Designing a nanobody against an slr1659 superfamily regulator

Our target is an slr1659 superfamily regulator from Nannocystis sp.

Target sequence: MEVRETEAVVRFSPETATVYFSGALRLANVKAYDNVAKLLHAAAAQVGEQPLVLDFKELKFLNSSGITALSLFVVGARKAGKPQLKLVGSKATAWQQKSLANFQMLWKEVPLVIE

Starting nanobody, numbered sequentially along the chain: QVQLVESGGGPVEAGGSLRLSCAASGRTADKRNLAWFRQAPGKEREFLSVLWVLLDDISIADSVKGRFTMSRDPAKITVYLQMNGLKPEDTAVYYCAAIDESNLIGFNDEDKYDDWGQGTQVTVSS

Predicted complex (target, then binder):
Amino acid sequence: MEVRETEAVVRFSPETATVYFSGALRLANVKAYDNVAKLLHAAAAQVGEQPLVLDFKELKFLNSSGITALSLFVVGARKAGKPQLKLVGSKATAWQQKSLANFQMLWKEVPLVIE
Amino acid sequence: QVQLVESGGGPVEAGGSLRLSCAASGRTADKRNLAWFRQAPGKEREFLSVLWVLLDDISIADSVKGRFTMSRDPAKITVYLQMNGLKPEDTAVYYCAAIDESNLIGFNDEDKYDDWGQGTQVTVSS
Repeated sequence: MEVRETEAVVRFSPETATVYFSGALRLANVKAYDNVAKLLHAAAAQVGEQPLVLDFKELKFLNSSGITALSLFVVGARKAGKPQLKLVGSKATAWQQKSLANFQMLWKEVPLVIE
Repeated sequence: QVQLVESGGGPVEAGGSLRLSCAASGRTADKRNLAWFRQAPGKEREFLSVLWVLLDDISIADSVKGRFTMSRDPAKITVYLQMNGLKPEDTAVYYCAAIDESNLIGFNDEDKYDDWGQGTQVTVSS
């Protein structure tokens, strides 16, 4: 499964149980992220009891609407107790380094690994 | 614009408890994330907790987790900060603050918040 935007790609790999984010996500509003949200929910349904990994290592930019859309999914999964989530970020990406502590407070109870 | 009024502060002995409240009013009050900050003498404002209205969820700073809890009154735009096991170092002015519901980044940065209450003083005696 794959969502292609002008500057970004979001792709689910069933083999690794991982959603890969790449490029720059700067869509106009939360509704514009509906296709990304649909991919995330579909990936969650496919992994079953396996943790779903959200891999942000190649995501160079994420706007506030994107953070909201991802937060709705991440917090929703936490409240439902399924799927178990794991987040992976990168030390090399400035927005992730600067915002990481804030993300942990928002996405608390979800393991976050920075590589 | 959103108007915020804190209450419930005062003197308390170490180990004691207080419950602060913040009543929000104004045209967009229901579309704001509401947060608690505090400022001890000679220090910068410290983020304590936030209600995320779009997420229907609450986050609390690790420094006070286990002692402080945040809650809300769904019938009113009012949030509470329950503070238990108070210590002298909790002595500060406690502020309620509001930021747009869509702004989930920078929530612990006081400069991002648009509206502030006047604050309520909490003084914890040893």

Every structure and effect we discuss is a computed prediction, with no experiment to confirm it.

1. We begin with E101P, whose predicted grip is no tighter or looser than that of the starting design, which remains our reference. Neither glutamate nor proline makes steady contact from this CDR3 position. Nearby, the binder's I105 leaves target F103 for S99 and N102, and its L104 loses target L106, changes that seem to balance out.

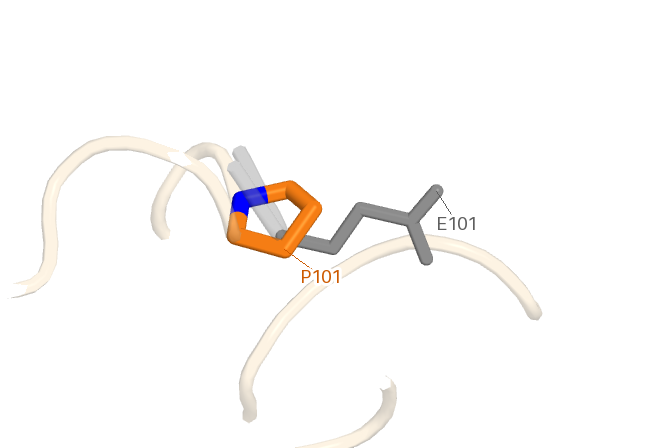
E101P, with the old side chain in gray and the new one in orange; target residues, blue in these close-ups, are too distant to be drawn here. Dashes in these pictures mark polar contacts in a single prediction; the text follows the consensus of the predictions, so the two can differ.

2. Next we assess D57S with L104D, and the mutant is predicted to underperform the reference. In CDR2, D57 forms a salt bridge with target R78 and rests against V75 and K79. In CDR3, L104 lies against the target's I67, T68 and L106. The mutant has no reliable docked structure. Losing a charge pair and putting a charge on a largely nonpolar patch could both hurt, and we cannot separate them.

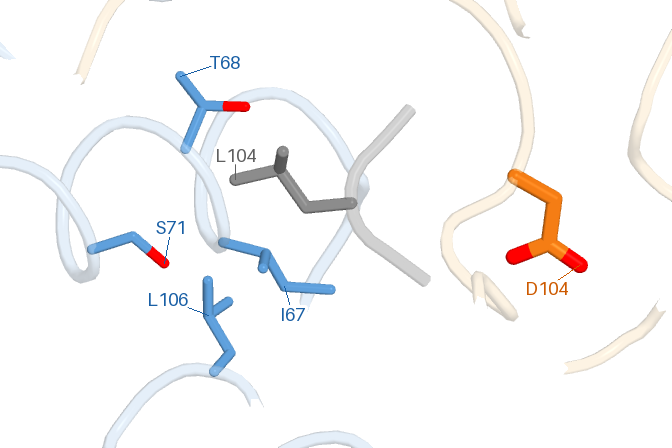
L104D beside target I67, T68, S71 and L106, with the mutant laid onto the earlier design's pose.

3. The predicted effect of F107Y on binding is negative. The CDR3 phenylalanine sits against N102 and M105 on a target helix, and with tyrosine the binder's placement becomes uncertain. Since tyrosine adds only a hydroxyl, this spot may lack the room or a partner for it.

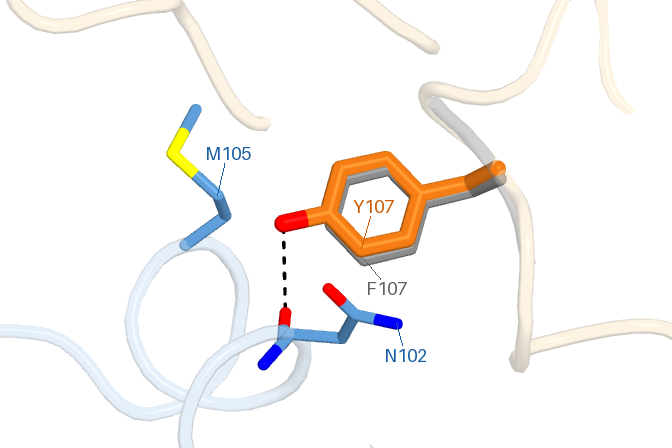
F107Y with target N102 and M105.

4. With L54M in place, the binder is predicted to match the reference, so we keep leucine. This CDR2 residue only grazes target T68 and L72. Methionine settles against T68, while the binder's I105 loses touch with target F103. One sizeable hydrophobic side chain seems to serve as well as the other.

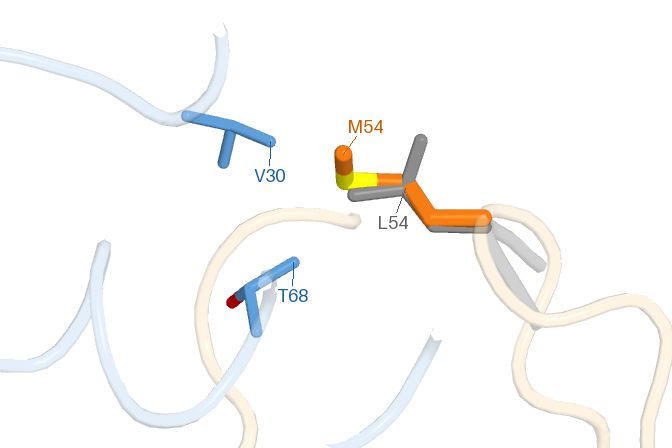
L54M with target V30 and T68.

5. The L55G mutant's predicted grip is looser than the reference's. L55, in CDR2, nestles against target S71 and L72, and its backbone hydrogen-bonds to K79. With glycine, no dependable binding arrangement emerges. Glycine removes the packing surface and makes the backbone more flexible, and either could unsettle the loop.

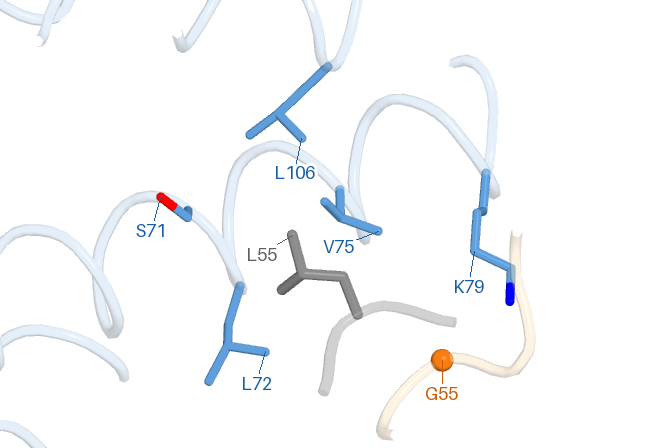
L55G with target S71, L72, V75, K79 and L106.

6. We assess D57N, and the prediction puts it behind the reference. Asparagine is nearly the shape of aspartate but is neutral, so it cannot form the salt bridge to target R78. The mutant cannot be placed with confidence, which suggests that the charge matters, especially with the target's positive K79 alongside.

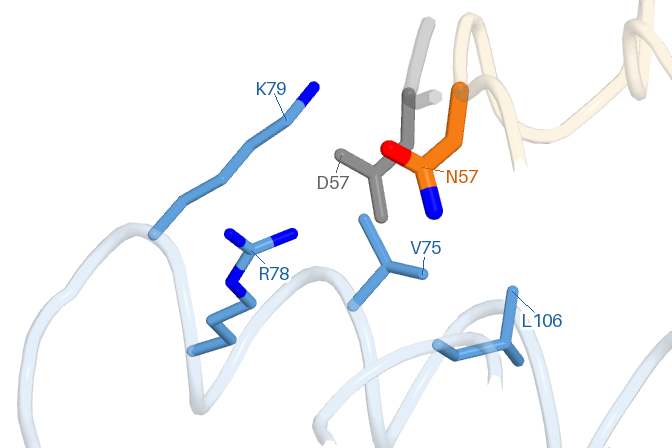
D57N with target V75, R78, K79 and L106.

7. Together, D57W and S59I have a negative computed effect on binding. In the reference, the CDR2 residue S59 touches target M105 and hydrogen-bonds to its backbone. Isoleucine has no hydroxyl for that bond, and tryptophan puts a large neutral ring where D57 meets target R78. The docking is unreliable, and either mutation could be responsible.

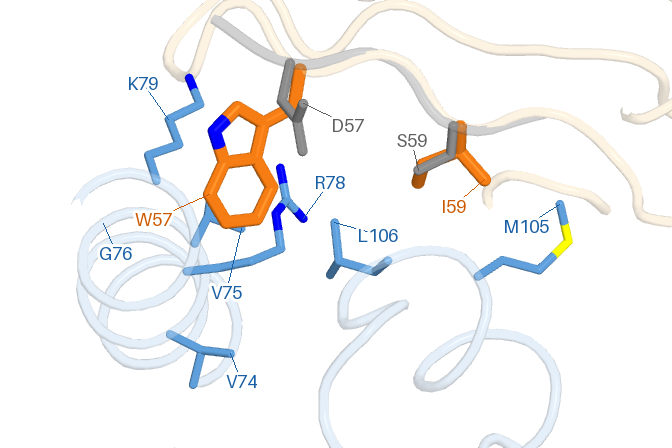
D57W and S59I laid onto the earlier design's pose, with target V74, V75, G76, R78, K79, M105 and L106.

8. With L104P in place, the binder is predicted to fall short of the reference, and its position on the target is uncertain. Proline is nonpolar too, but it lacks leucine's reach toward target I67, T68 and L106, and it restricts the backbone. Lost packing or a reshaped CDR3 could explain the result.

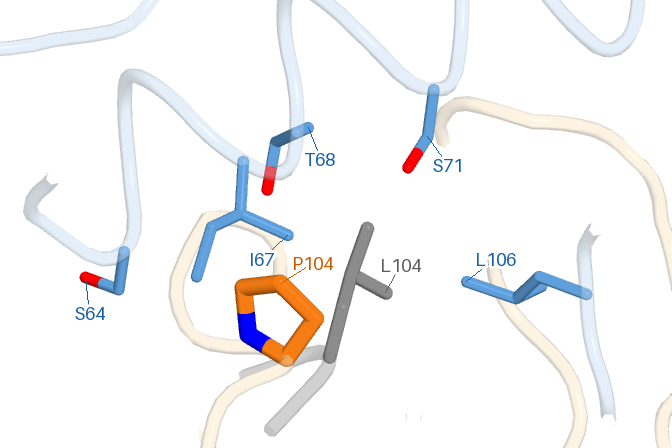
L104P with target S64, I67, T68, S71 and L106.

9. For D57M, the modelled grip is looser than the reference's. Methionine could in principle lie along target V75 and K79, but it offers no charge to R78, and we get no trustworthy complex. As with asparagine, a neutral side chain seems a poor substitute for the carboxylate.

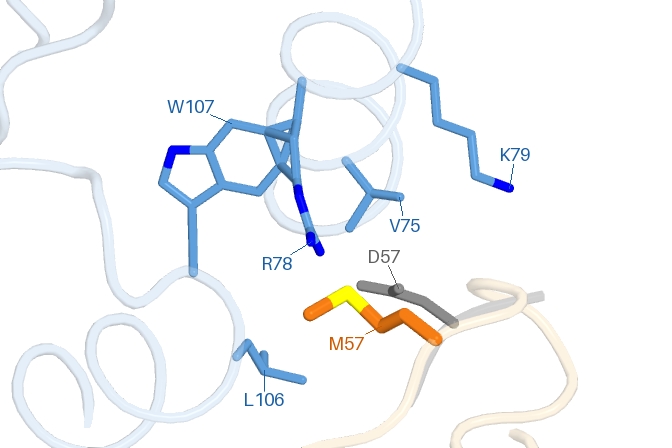
D57M with target V75, R78, K79, L106 and W107.

10. Now we assess L55T with D57S, and the pair is predicted to underperform the reference. Threonine is shorter and more polar than the leucine that covers target S71 and L72, and serine gives up the salt bridge to R78. The binding geometry is left unresolved. Both positions have been sensitive on their own, so we cannot assign the loss to just one.

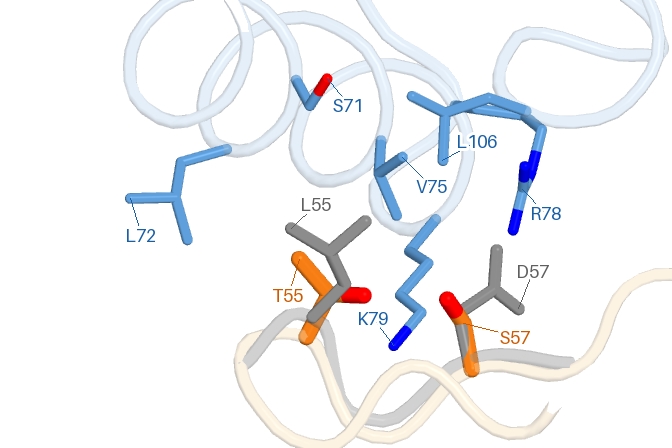
L55T and D57S laid onto the earlier design's pose, with target S71, L72, V75, R78, K79 and L106.

11. The predicted effect of K31R is neutral, and the starting design is still our reference. This CDR1 position keeps its positive charge and stays without steady target contact. The binder's I105 slips off target F103, as it does with E101P and L54M, again at no apparent cost.

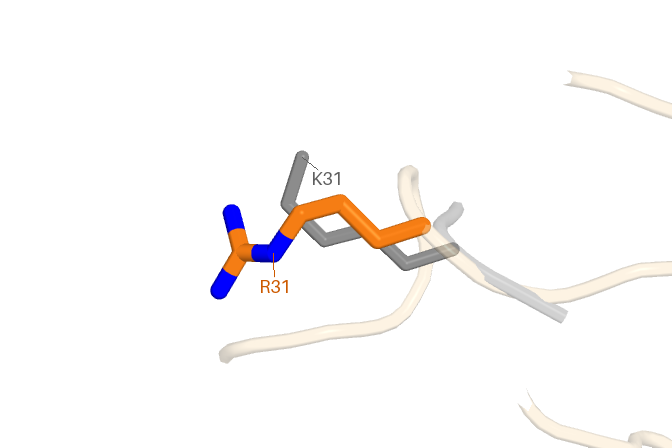
K31R, with no target residue near enough to be drawn.

12. With N103R and F107I in place, the binder is predicted to outbind the reference, and we carry both forward. Position 103, in CDR3, has no steady contact before or after. At 107, isoleucine keeps phenylalanine's packing against target M105 but gives up that against N102. These contacts do not explain the gain. A smaller side chain might let the loop sit more comfortably, but neither mutation is tested alone.

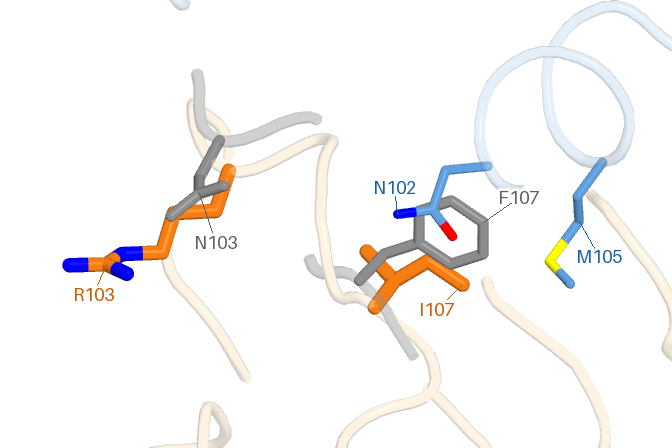
F107I and N103R, with target N102 and M105.

13. The mutant carrying V53G and I107Y has a looser predicted grip than our new reference. V53, in CDR2, makes no steady target contact, though it may support its loop, while I107 lies against target M105. No convincing docked structure results. Tyrosine at 107 also fares poorly by itself in mutant 3, but here the glycine may share the blame.

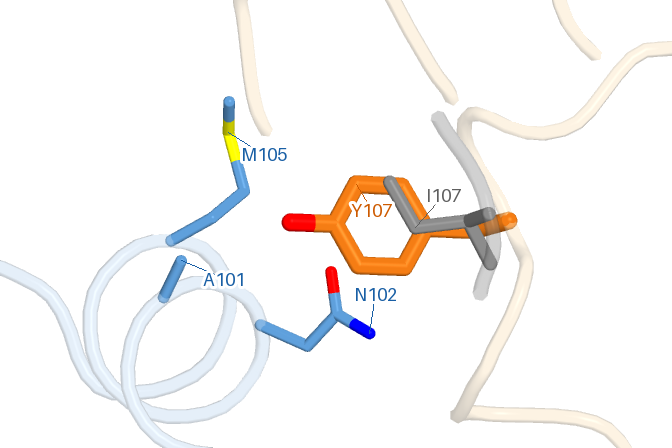
I107Y with target A101, N102 and M105.

14. We assess G106E, which is predicted to outperform the reference by a wide margin and takes its place. The CDR3 glycine only brushes target N102, whereas the glutamate hydrogen-bonds to it through the backbone. Over in CDR2, W52 gains packing against target M105. Notice that the new side chain forms no salt bridge. The benefit may come from replacing a flexible glycine and steadying the loop.

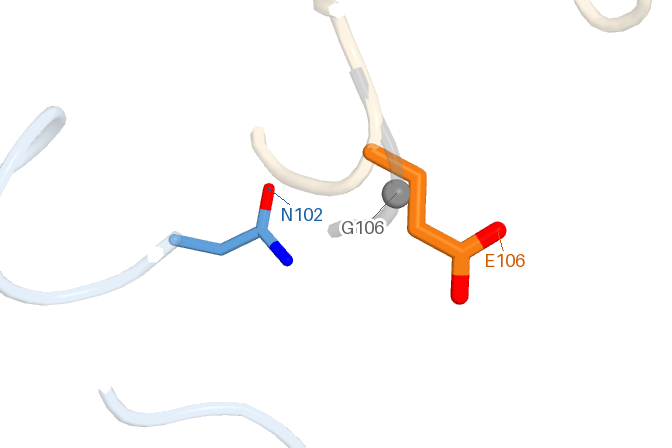
G106E with target N102.

15. The computed effect of L54G on binding is strongly negative. Leucine only skims target T68 and L72, and glycine still skims L72, so the direct change is too small to explain it. However, the binder's E106 also loses its backbone bond to target N102. Since methionine is tolerated here in the starting design, bulk at 54 may help hold the binding loops in shape.

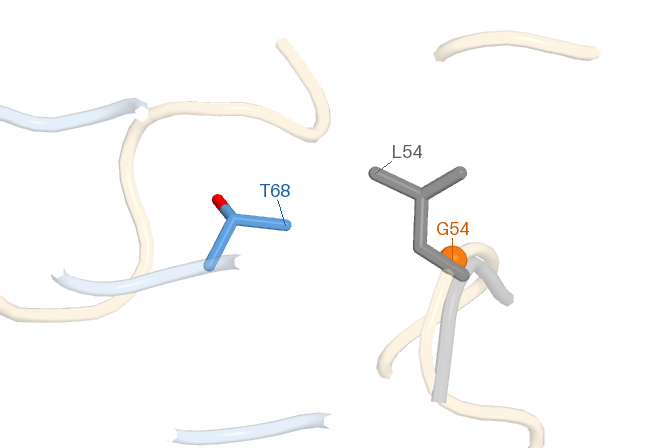
L54G with target T68.

16. With N108L in place, the binder is predicted to outbind the reference, and this mutant becomes the new one. The CDR3 asparagine rests on target M105. Leucine instead lies against target A101 and N102, with a backbone hydrogen bond to N102. The binder's I105 also gains a backbone bond to N102 and packing against S99, while E106 loses its bond. Leucine suits the small nonpolar side chain of target A101, and may help reseat the loop along this helix.

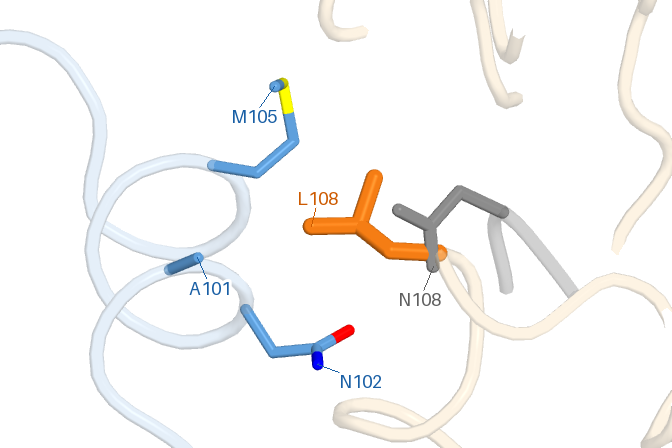
N108L with target A101, N102 and M105.

17. The L104E mutant's predicted grip is far looser than the reference's. In the current reference, L104 packs against target L106, and with glutamate the binder has no well-defined placement. A charge is probably costly against that hydrophobic side chain. Together with proline, and less directly aspartate, this points to a need for leucine-like packing.

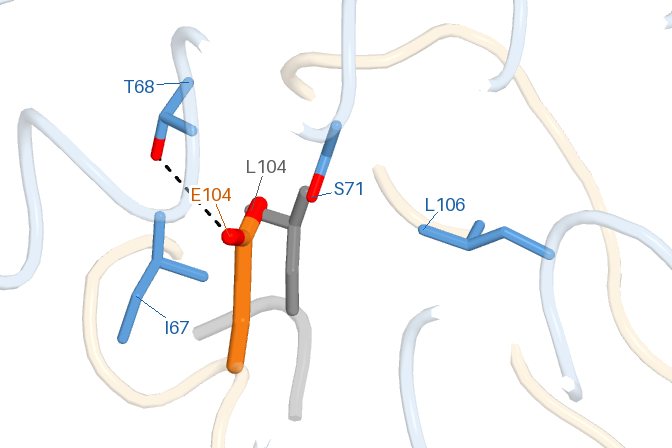
L104E with target I67, T68, S71 and L106.

Our best design is therefore mutant 16, which carries N103R, G106E, F107I and N108L, all in CDR3. It is predicted to bind far better than the starting nanobody, and its interface is modelled with confidence.

Final sequence: QVQLVESGGGPVEAGGSLRLSCAASGRTADKRNLAWFRQAPGKEREFLSVLWVLLDDISIADSVKGRFTMSRDPAKITVYLQMNGLKPEDTAVYYCAAIDESRLIEILDEDKYDDWGQGTQVTVSS

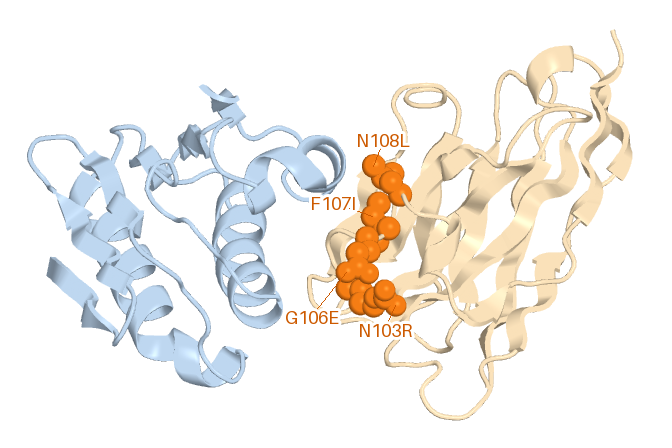
The whole final complex, with the target in pale blue, the binder in pale orange and the side chains that differ from the start as orange spheres.

So what does this target want from a binder? On its helical surface from S71 to K79, the predictions favor a leucine at binder position 55, against target S71 and L72, and an aspartate at 57, which in the final design pairs with both R78 and K108. The backbones of binder residues 55 and 56 hydrogen-bond to target K79.

Around target M105 and L106, they favor hydrophobic cover, supplied by the binder's framework F47, W52 and L104, with S59 bonding to the backbone of target M105. F47 and W52 are never mutated, and S59 only in a pair, so their roles rest mainly on the modelled structure.

Around target N102, they favor aliphatic side chains on a loop that offers its backbone. The binder's I105, I107 and L108 all hydrogen-bond to N102 this way, while I105 also packs against target I67, S99 and F103, and L108 against A101. Glutamate is favored over glycine at binder position 106, and a bulky hydrophobic residue at 54, probably for loop shape in both cases.

Finally, the predictions argue against neutralizing the binder's D57, putting glycine at 54 or 55, placing an acid or proline at 104, and using tyrosine at 107.